Researcher: The target is the major fimbrial subunit SMF-1: MLAAAPLAANAADGTITFNGKVTDKTCTISTPGGKDFAVNLPTVSKNTLATAGAVAGRTPFAINLTKCSAGNVATYFEPGSTVDFNTGRLLNQASANAATNVQLQLLGSNNQVLPIKAAGAGLAQTNSQWVTVGTDGSADLNYYAEYYATAAATPGDVTSSVKYTIIYN

The starting nanobody is: QVQLQESGGGLVQAGGSLRLSCAVSGITFSLAAMYWYRQAPGKQRELVAIILSSGSTRYADSAKGRFTISRDNTKNTVYLQMDNLKPEDTAVYYCNADRGSDEYWGQGTQVTVSS

Here is the predicted structure of the unmutated complex.
């Protein structure tokens, strides 16, 4: 008696496996403006942003953490609808009188570009530094934002936003 | 056993000053961040001031310019100097230390500011 050959088990092209971890580690966000805060960049001339790749108005900001679990923390800036998928820069979301050919670029505490893109498993985003929680349970996560010209910028308003999540290791 | 004991509360007229103290034992005080909170009747407990182990300070908007948090690591004591007090500052003031999952609260000290 011959065994019947098994039929093809699926009509799919492949399998995607998702891996992750949820931790009981936590921090409190103690940034003076609260967890939902604004970063105000200086007003710059379109002439400073006249060619693709020009940058201007680098502005520091921080996420201040207290009451953290021991370990290391970093900011994960959420890739989403406000983010240019290909470059990891923030899109101008101004609803009226929008400047054109300008995006917002994030940088880490080392002044190196932080593209808002997914990181590899268990990794922080490029130049989003891991910061060791102090013995007092505090950590400061330091960044910069700046204008980035994708071509000769036109005058107008620049507004964007990004959701962020504290990640732990 | 960690113990936090507040003192220095009381009744004061508007425009007056008080200095709160919180004596801490049972932790390495010089390595801890210390907090002052307050809770008015019918309101939620709110943060007033933070002092980190480095000595860096942060204040709620309601406290800026009027209150000063400080620490004395030789006495294991954190202070809250409260100046130009207003009736809305009337509350129970709590000392707090937190090291991740290890949270400690004092019993609180009453501050009453009369108009």
């Amino acid at each position: 008696m011959l065994a019947a050959a098994p039929l093809a088990a699926n009509a799919a092209d492949g399998t995607i496996t998702f891996n992750g971890k949820v931790t009981d580690k936590t921090c409190t966000i103690s940034t003076p403006g609260g967890k939902d805060f604004a970063v105000n960049l200086p007003t710059v001339s379109k002439n400073t942003l006249a060619t693709a790749g020009a940058v201007a108005g680098r502005t520091p900001f921080a996420i201040n953490l207290t009451k953290c679990s021991a370990g290391n923390v970093a900011t994960y800036f959420e890739p989403g609808s406000t983010v240019d998928f290909n470059t990891g820069r923030l899109l101008n979301q101004a609803s009226a009188n929008a400047a054109t050919n300008v995006q917002l670029q994030l940088l880490g505490s080392n002044n190196q570009v932080l593209p808002i893109k997914a990181a590899g498993a268990g990794l922080a985003q490029t130049n989003s530094q891991w910061v060791t929680v102090g013995t007092d349970g505090s950590a400061d996560l330091n960044y910069y934002a700046e204008y980035y010209a994708t071509a000769a910028a036109t005058p107008g308003d620049v507004t964007s936003s990004v959701k962020y999540t504290i990640i732990y290791n | 056993q960690v113990q936090l004991q507040e003192s220095g509360g009381g009744l004061v007229q508007a425009g007056g000053s008080l200095r709160l103290s919180c004596a801490v034992s049972g932790i390495t005080f010089s390595l801890a961040a210390m907090y002052w909170y307050r809770q008015a009747p019918g309101k939620q407990r709110e943060l007033v001031a933070i002092i980190l182990s480095s000595g860096s300070t942060r204040y709620a908007d309601s406290a800026k310019g009027r209150f000063t948090i400080s620490r004395d690591n030789t006495k294991n004591t954190v202070y809250l100097q409260m100046d130009n007090l207003k009736p809305e500052d009337t509350a129970v003031y709590y000392c707090n230390a937190d090291r991740g999952s290890d949270e400690y609260w004092g019993q609180g000290t009453q501050v009453t500011v009369s108009s």

Modeller: All structures and binding outcomes here are computed predictions, not measurements.

Researcher: Numbering each chain sequentially, what does the binder mutation R99L do?

Modeller: Arg99 in CDR3 hydrogen-bonds to the backbone of target Thr135. Leucine is predicted to weaken binding, so the starting design remains our reference. No reliable pose emerges; losing that bond may be costly in the loop as it stands.

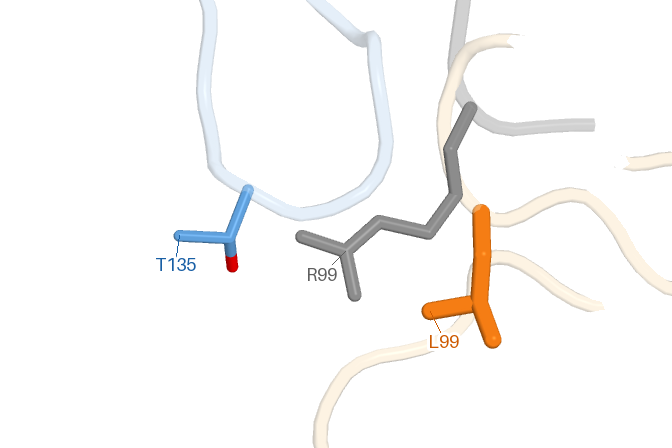
R99L near target Thr135, with the old side chain gray, the new one orange and target residues blue. Here and below, any dashes link polar atoms that lie close in one sampled model; only those that persist from model to model count as bonds in the text.

Researcher: What about L31I/L52P/S53T?

Modeller: Leu31 in CDR1 makes a backbone hydrogen bond with target Asp136. In CDR2, Leu52 rests against target Ser138, and Ser53 hydrogen-bonds to Asp136 through backbone and side chain. The calculation disfavors this design and leaves its placement uncertain. Proline might distort CDR2, but the three effects cannot be separated.

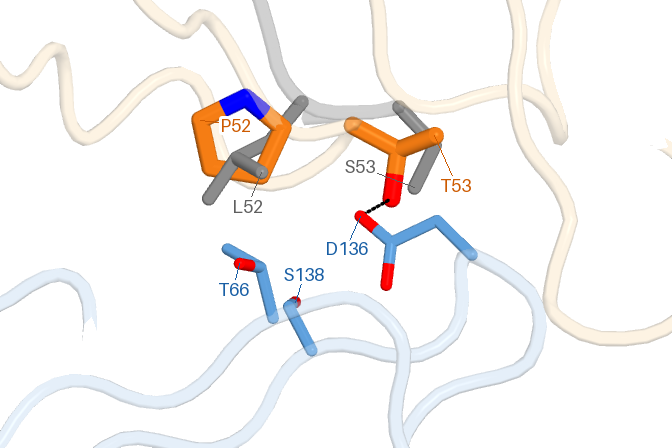
S53T and L52P beside target Thr66, Asp136 and Ser138.

Researcher: And L31Y/R58Y/R99H?

Modeller: Besides Leu31 and Arg99, this replaces CDR2's Arg58, which forms a salt bridge with target Asp140, hydrogen-bonds to Ser30 and leans on Asn64. The design is inferior by the score, with no dependable pose. Tyrosine cannot keep the salt bridge, which may contribute.

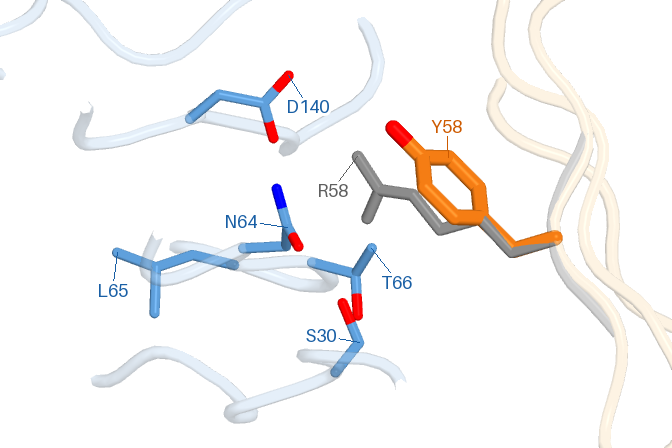
R58Y overlaid on the reference pose, near target Ser30, Asn64 and Asp140.

Researcher: How does Y35E/I50R/S53H fare?

Modeller: Tyr35 in CDR1 lies against target Thr66 and Lys67, Ile50 in CDR2 grazes target Ser30 and Thr66, and Ser53 holds target Asp136. Together the mutations are predicted to destabilize the complex. The new contacts are unresolved, but removing both an aromatic surface and a small hydrogen-bond donor is a plausible cause.

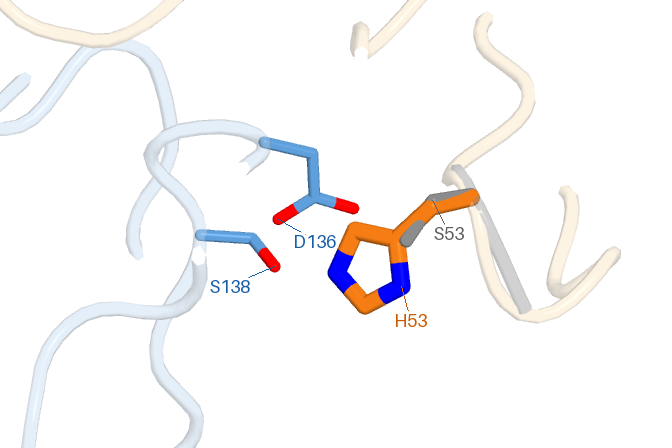
S53H overlaid on the reference pose, beside target Asp136 and Ser138.

Researcher: What happens with S53R alone?

Modeller: It replaces the hydroxyl bonded to target Asp136, and is predicted to weaken binding. The binder has no clear placement. Although arginine complements aspartate in charge, it may be too long for a spot where serine fits closely.

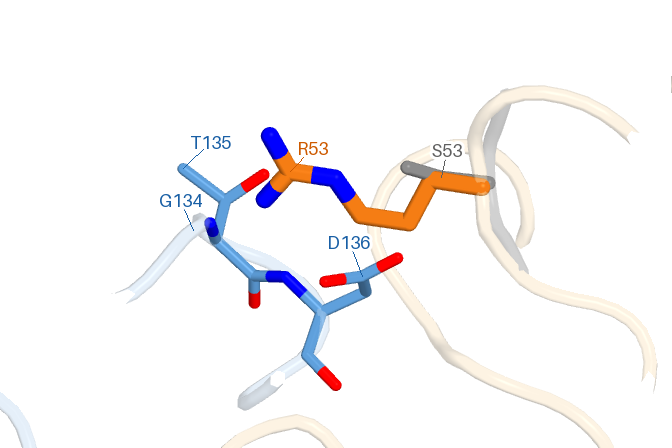
S53R overlaid on the reference pose, near target Gly134, Thr135 and Asp136.

Researcher: And D98E?

Modeller: Asp98 in CDR3 sits against target Lys67 and forms a salt bridge with it. Glutamate is disfavored by the calculation and yields no trustworthy pose. Since the charge is unchanged, the trouble may lie in where the longer side chain puts it.

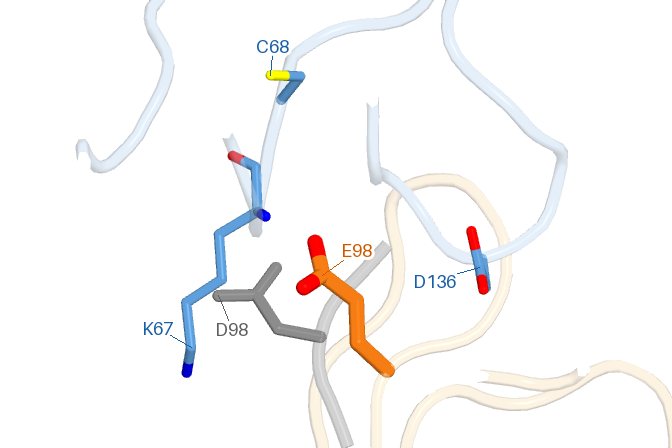
D98E beside target Lys67, Cys68 and Asp136.

Researcher: What does A33N do?

Modeller: Ala33 in CDR1 nestles against target Asp136. Asparagine is predicted to destabilize the complex. Its contacts are uncertain, but a larger polar group could crowd a space suited to a methyl.

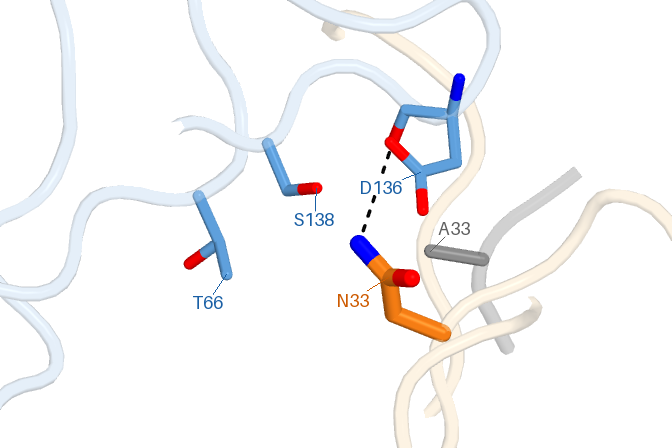
A33N near target Thr66, Asp136 and Ser138.

Researcher: How about A32H/A33R/D98E?

Modeller: Ala32 in CDR1 only brushes target Asp136, while Ala33 and Asp98 make the contacts just described. This design is inferior by the score and lacks a settled pose. D98E is already unfavorable alone, and extra bulk near Asp136 may also interfere.

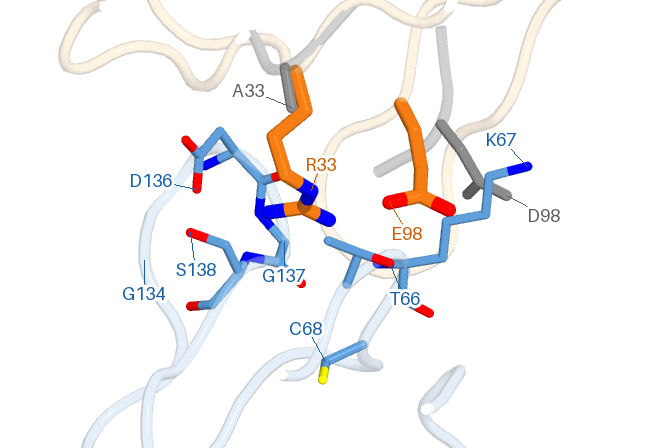
A33R and D98E overlaid on the reference pose, near target Lys67 and Asp136.

Researcher: And L52Y?

Modeller: Leu52 supplies the packing against target Ser138, and binding is predicted to weaken with tyrosine there. No convincing pose shows why, though the rigid ring may fit this loop less well than leucine does.

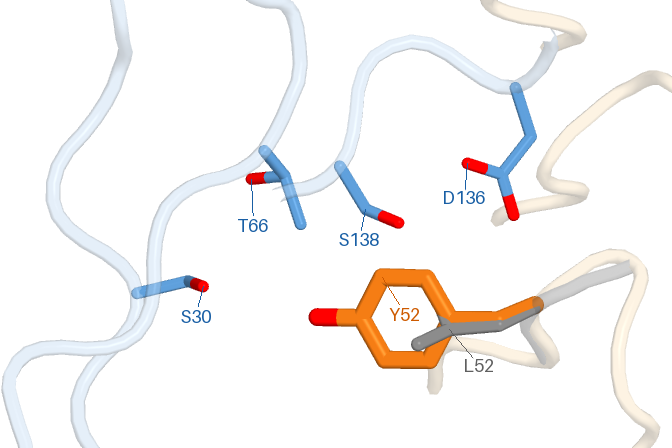
L52Y overlaid on the reference pose, near target Thr66, Asp136 and Ser138.

Researcher: What comes of R58N/N96Q/R99T?

Modeller: Arg58 pairs with target Asp140, Asn96 in CDR3 hydrogen-bonds to target Lys67, and Arg99 bonds to target Thr135. The calculation disfavors the combination, so the starting design is still the reference. Without a reliable pose, I can only suggest that asparagine lacks the reach and charge of Arg58; the other mutations may matter too.

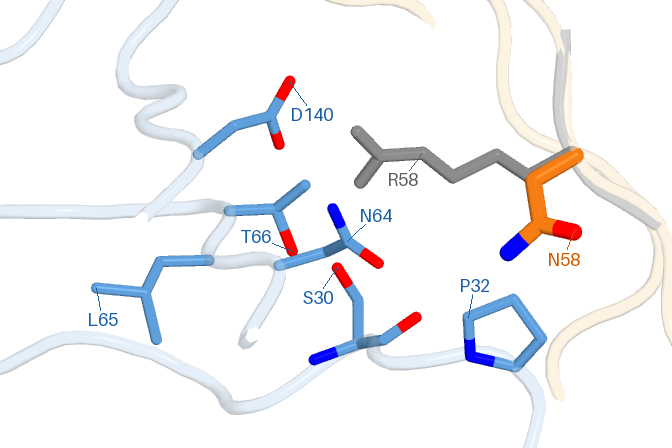
R58N overlaid on the reference pose, beside target Ser30, Asn64 and Asp140.

Researcher: What about G100L?

Modeller: Gly100 in CDR3 makes only glancing contact with target Cys68. Leucine is predicted to strengthen binding, and this design becomes the reference. Leu100 packs against target Ala70 and Thr135, probably covering surface between two target loops that glycine, having no side chain, leaves open.

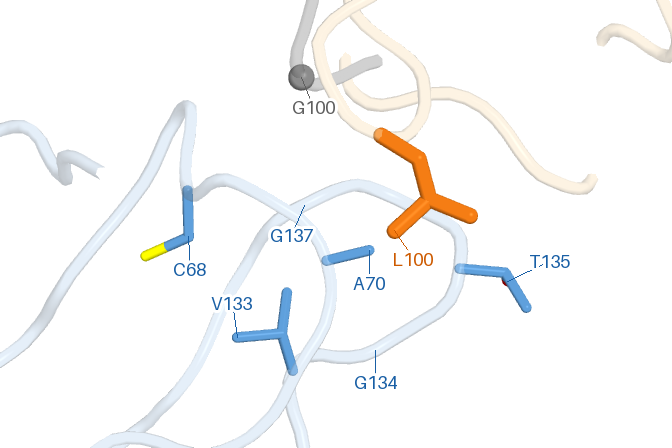
G100L near target Cys68, Ala70 and Thr135, with the earlier binder overlaid on the new pose.

Researcher: And E103D on that reference?

Modeller: Glu103 in CDR3 forms a salt bridge with target Lys67. Aspartate is about equal by the score, so Glu103 stays. The bridge survives, suggesting that either acid can reach the flexible lysine.

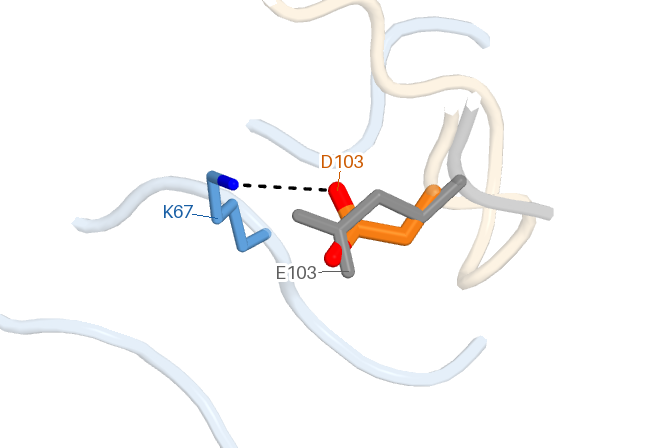
E103D beside target Lys67.

Researcher: How does D98Y fare?

Modeller: In this reference, Asp98 rests against target Lys67 without a steady salt bridge. Tyrosine is predicted to stabilize the complex greatly, and joins Leu100 in the new reference. Tyr98 packs against target Lys67, Cys68 and Gly137 and hydrogen-bonds to the backbones of Lys67 and Cys68. Nearby, Leu100 loses its packing with target Ala70 but gains a backbone-to-backbone bond with Thr135, while binder Ser101 bonds to the Ala70 backbone. The ring probably fills space between the target loops and reseats CDR3, offering a broad surface that neither aspartate nor glutamate has.

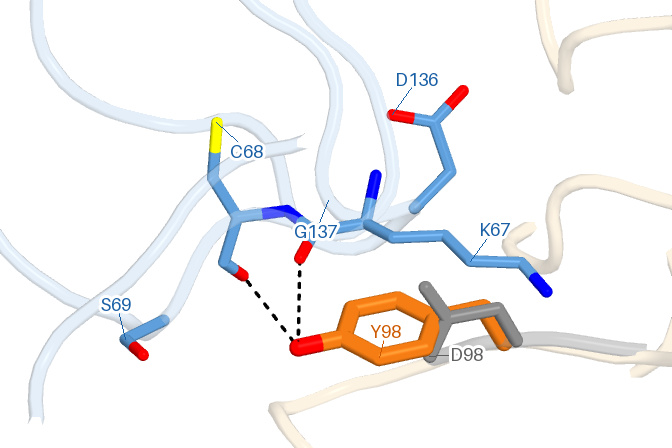
D98Y among target Lys67, Cys68 and Gly137.

Researcher: What happens with M34L/R99L/S101D?

Modeller: Met34 in CDR1 has no persistent target contact, Arg99 now only skims target Thr135, and Ser101 bonds to the backbone of target Ala70. The design is superior by the score, and all three mutations enter the reference. Leu34 still makes no steady contact, while Leu99 packs against Thr135. Asp101 keeps the backbone bond and adds packing with target Ser69 and Ala70, although Tyr98 loses its bond to the target Lys67 backbone.

The added packing may explain the gain, but no single mutation can be credited. R99L, disfavored alone in the starting design, may be tolerated here because the arginine's hydrogen bond is already gone.

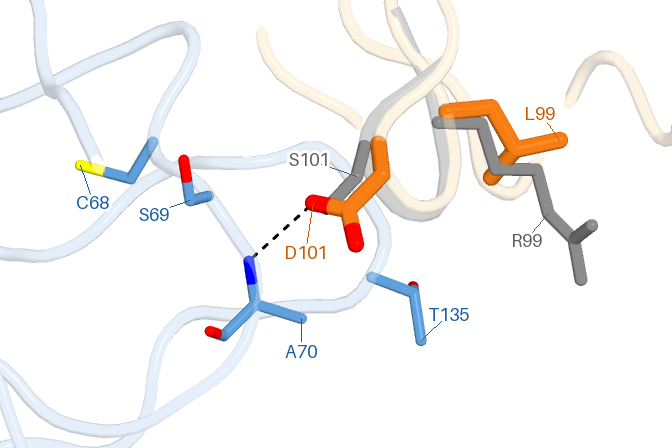
S101D and R99L near target Ser69, Ala70 and Thr135.

Researcher: And Y35V/S53D/R58S?

Modeller: Tyr35 covers target Thr66 and Lys67, Ser53 bonds to target Asp136, and Arg58 engages target Ser30, Asn64 and Asp140. This design is predicted to weaken binding sharply and is not kept. No credible pose is found. Plausibly, valine and serine are too short to preserve the old contacts, while Asp53 repels target Asp136, but their shares are unknown.

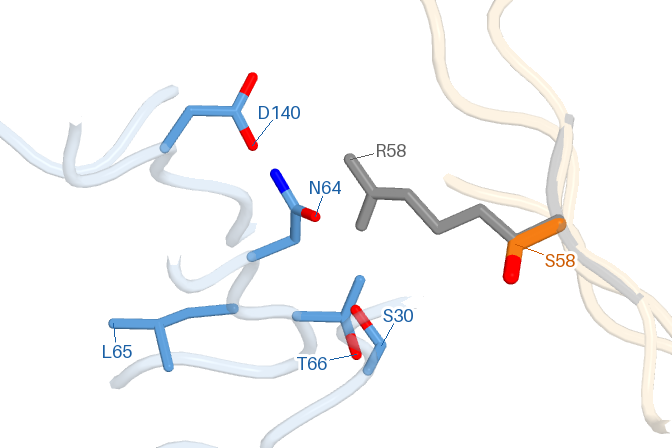
R58S overlaid on the reference pose, near target Ser30, Asn64 and Asp140.

Researcher: What does Y98F do?

Modeller: Tyr98 lies against target Lys67, Cys68 and Gly137 and hydrogen-bonds to the Cys68 backbone. Predicted binding is essentially unchanged, so the reference keeps tyrosine. Phe98 retains the packing without the hydrogen bond, and the binder's framework Tyr37 gains packing against Lys67. This suggests that the ring matters more than its hydroxyl.

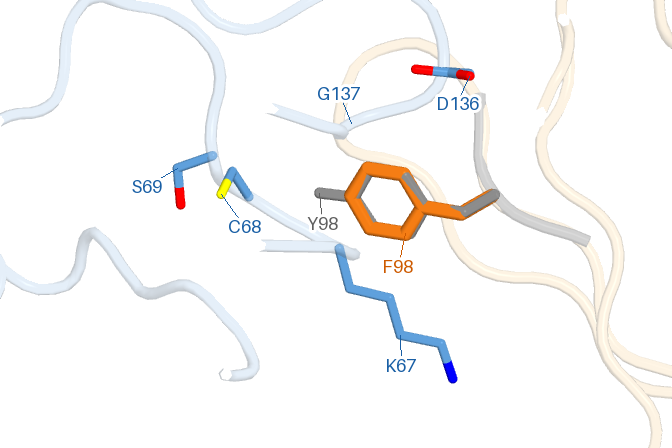
Y98F among target Lys67, Cys68 and Gly137.

Researcher: Which design is best overall?

Modeller: The one carrying M34L/D98Y/R99L/G100L/S101D, which is far superior to the start by the score and has a confidently modelled interface: QVQLQESGGGLVQAGGSLRLSCAVSGITFSLAALYWYRQAPGKQRELVAIILSSGSTRYADSAKGRFTISRDNTKNTVYLQMDNLKPEDTAVYYCNAYLLDDEYWGQGTQVTVSS

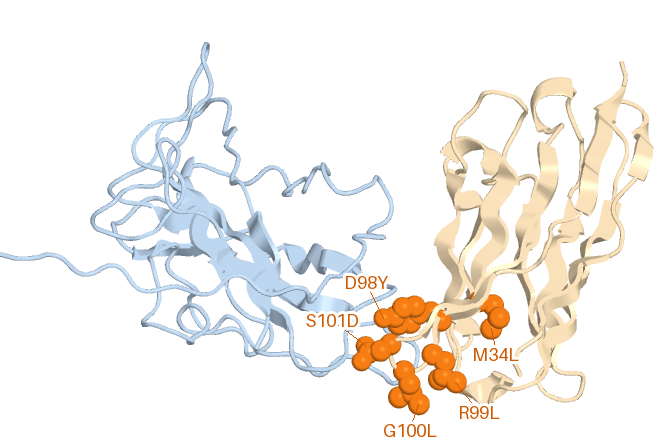
The whole final complex, with the target pale blue, the binder pale orange and side chains that differ from the start as orange spheres.

Researcher: What does this target want from a binder?

Modeller: The predictions favor a CDR3 that packs against the target loops spanning Lys67 to Ala70 and Thr135 to Ser138 and hydrogen-bonds to their backbones. The clearest support is for an aromatic ring at binder position 98 and leucine at 100. Leu99 and Asp101 extend that surface, though they are favored only as part of a combination.

Around it, the favored designs meet target Lys67 with the Tyr35 ring, hydrogen bonds from Tyr37 and Asn96, and an acid at 103. They keep small Ala33 and hydrogen-bonding Ser53 against target Asp136, Leu52 against target Ser138, and the long, positive Arg58 against target Asp140.

The calculation argues against larger residues at 33 or 53, tyrosine at 52 and glutamate at 98. Designs replacing Tyr35 or Arg58 are also disfavored, although neither position is changed alone.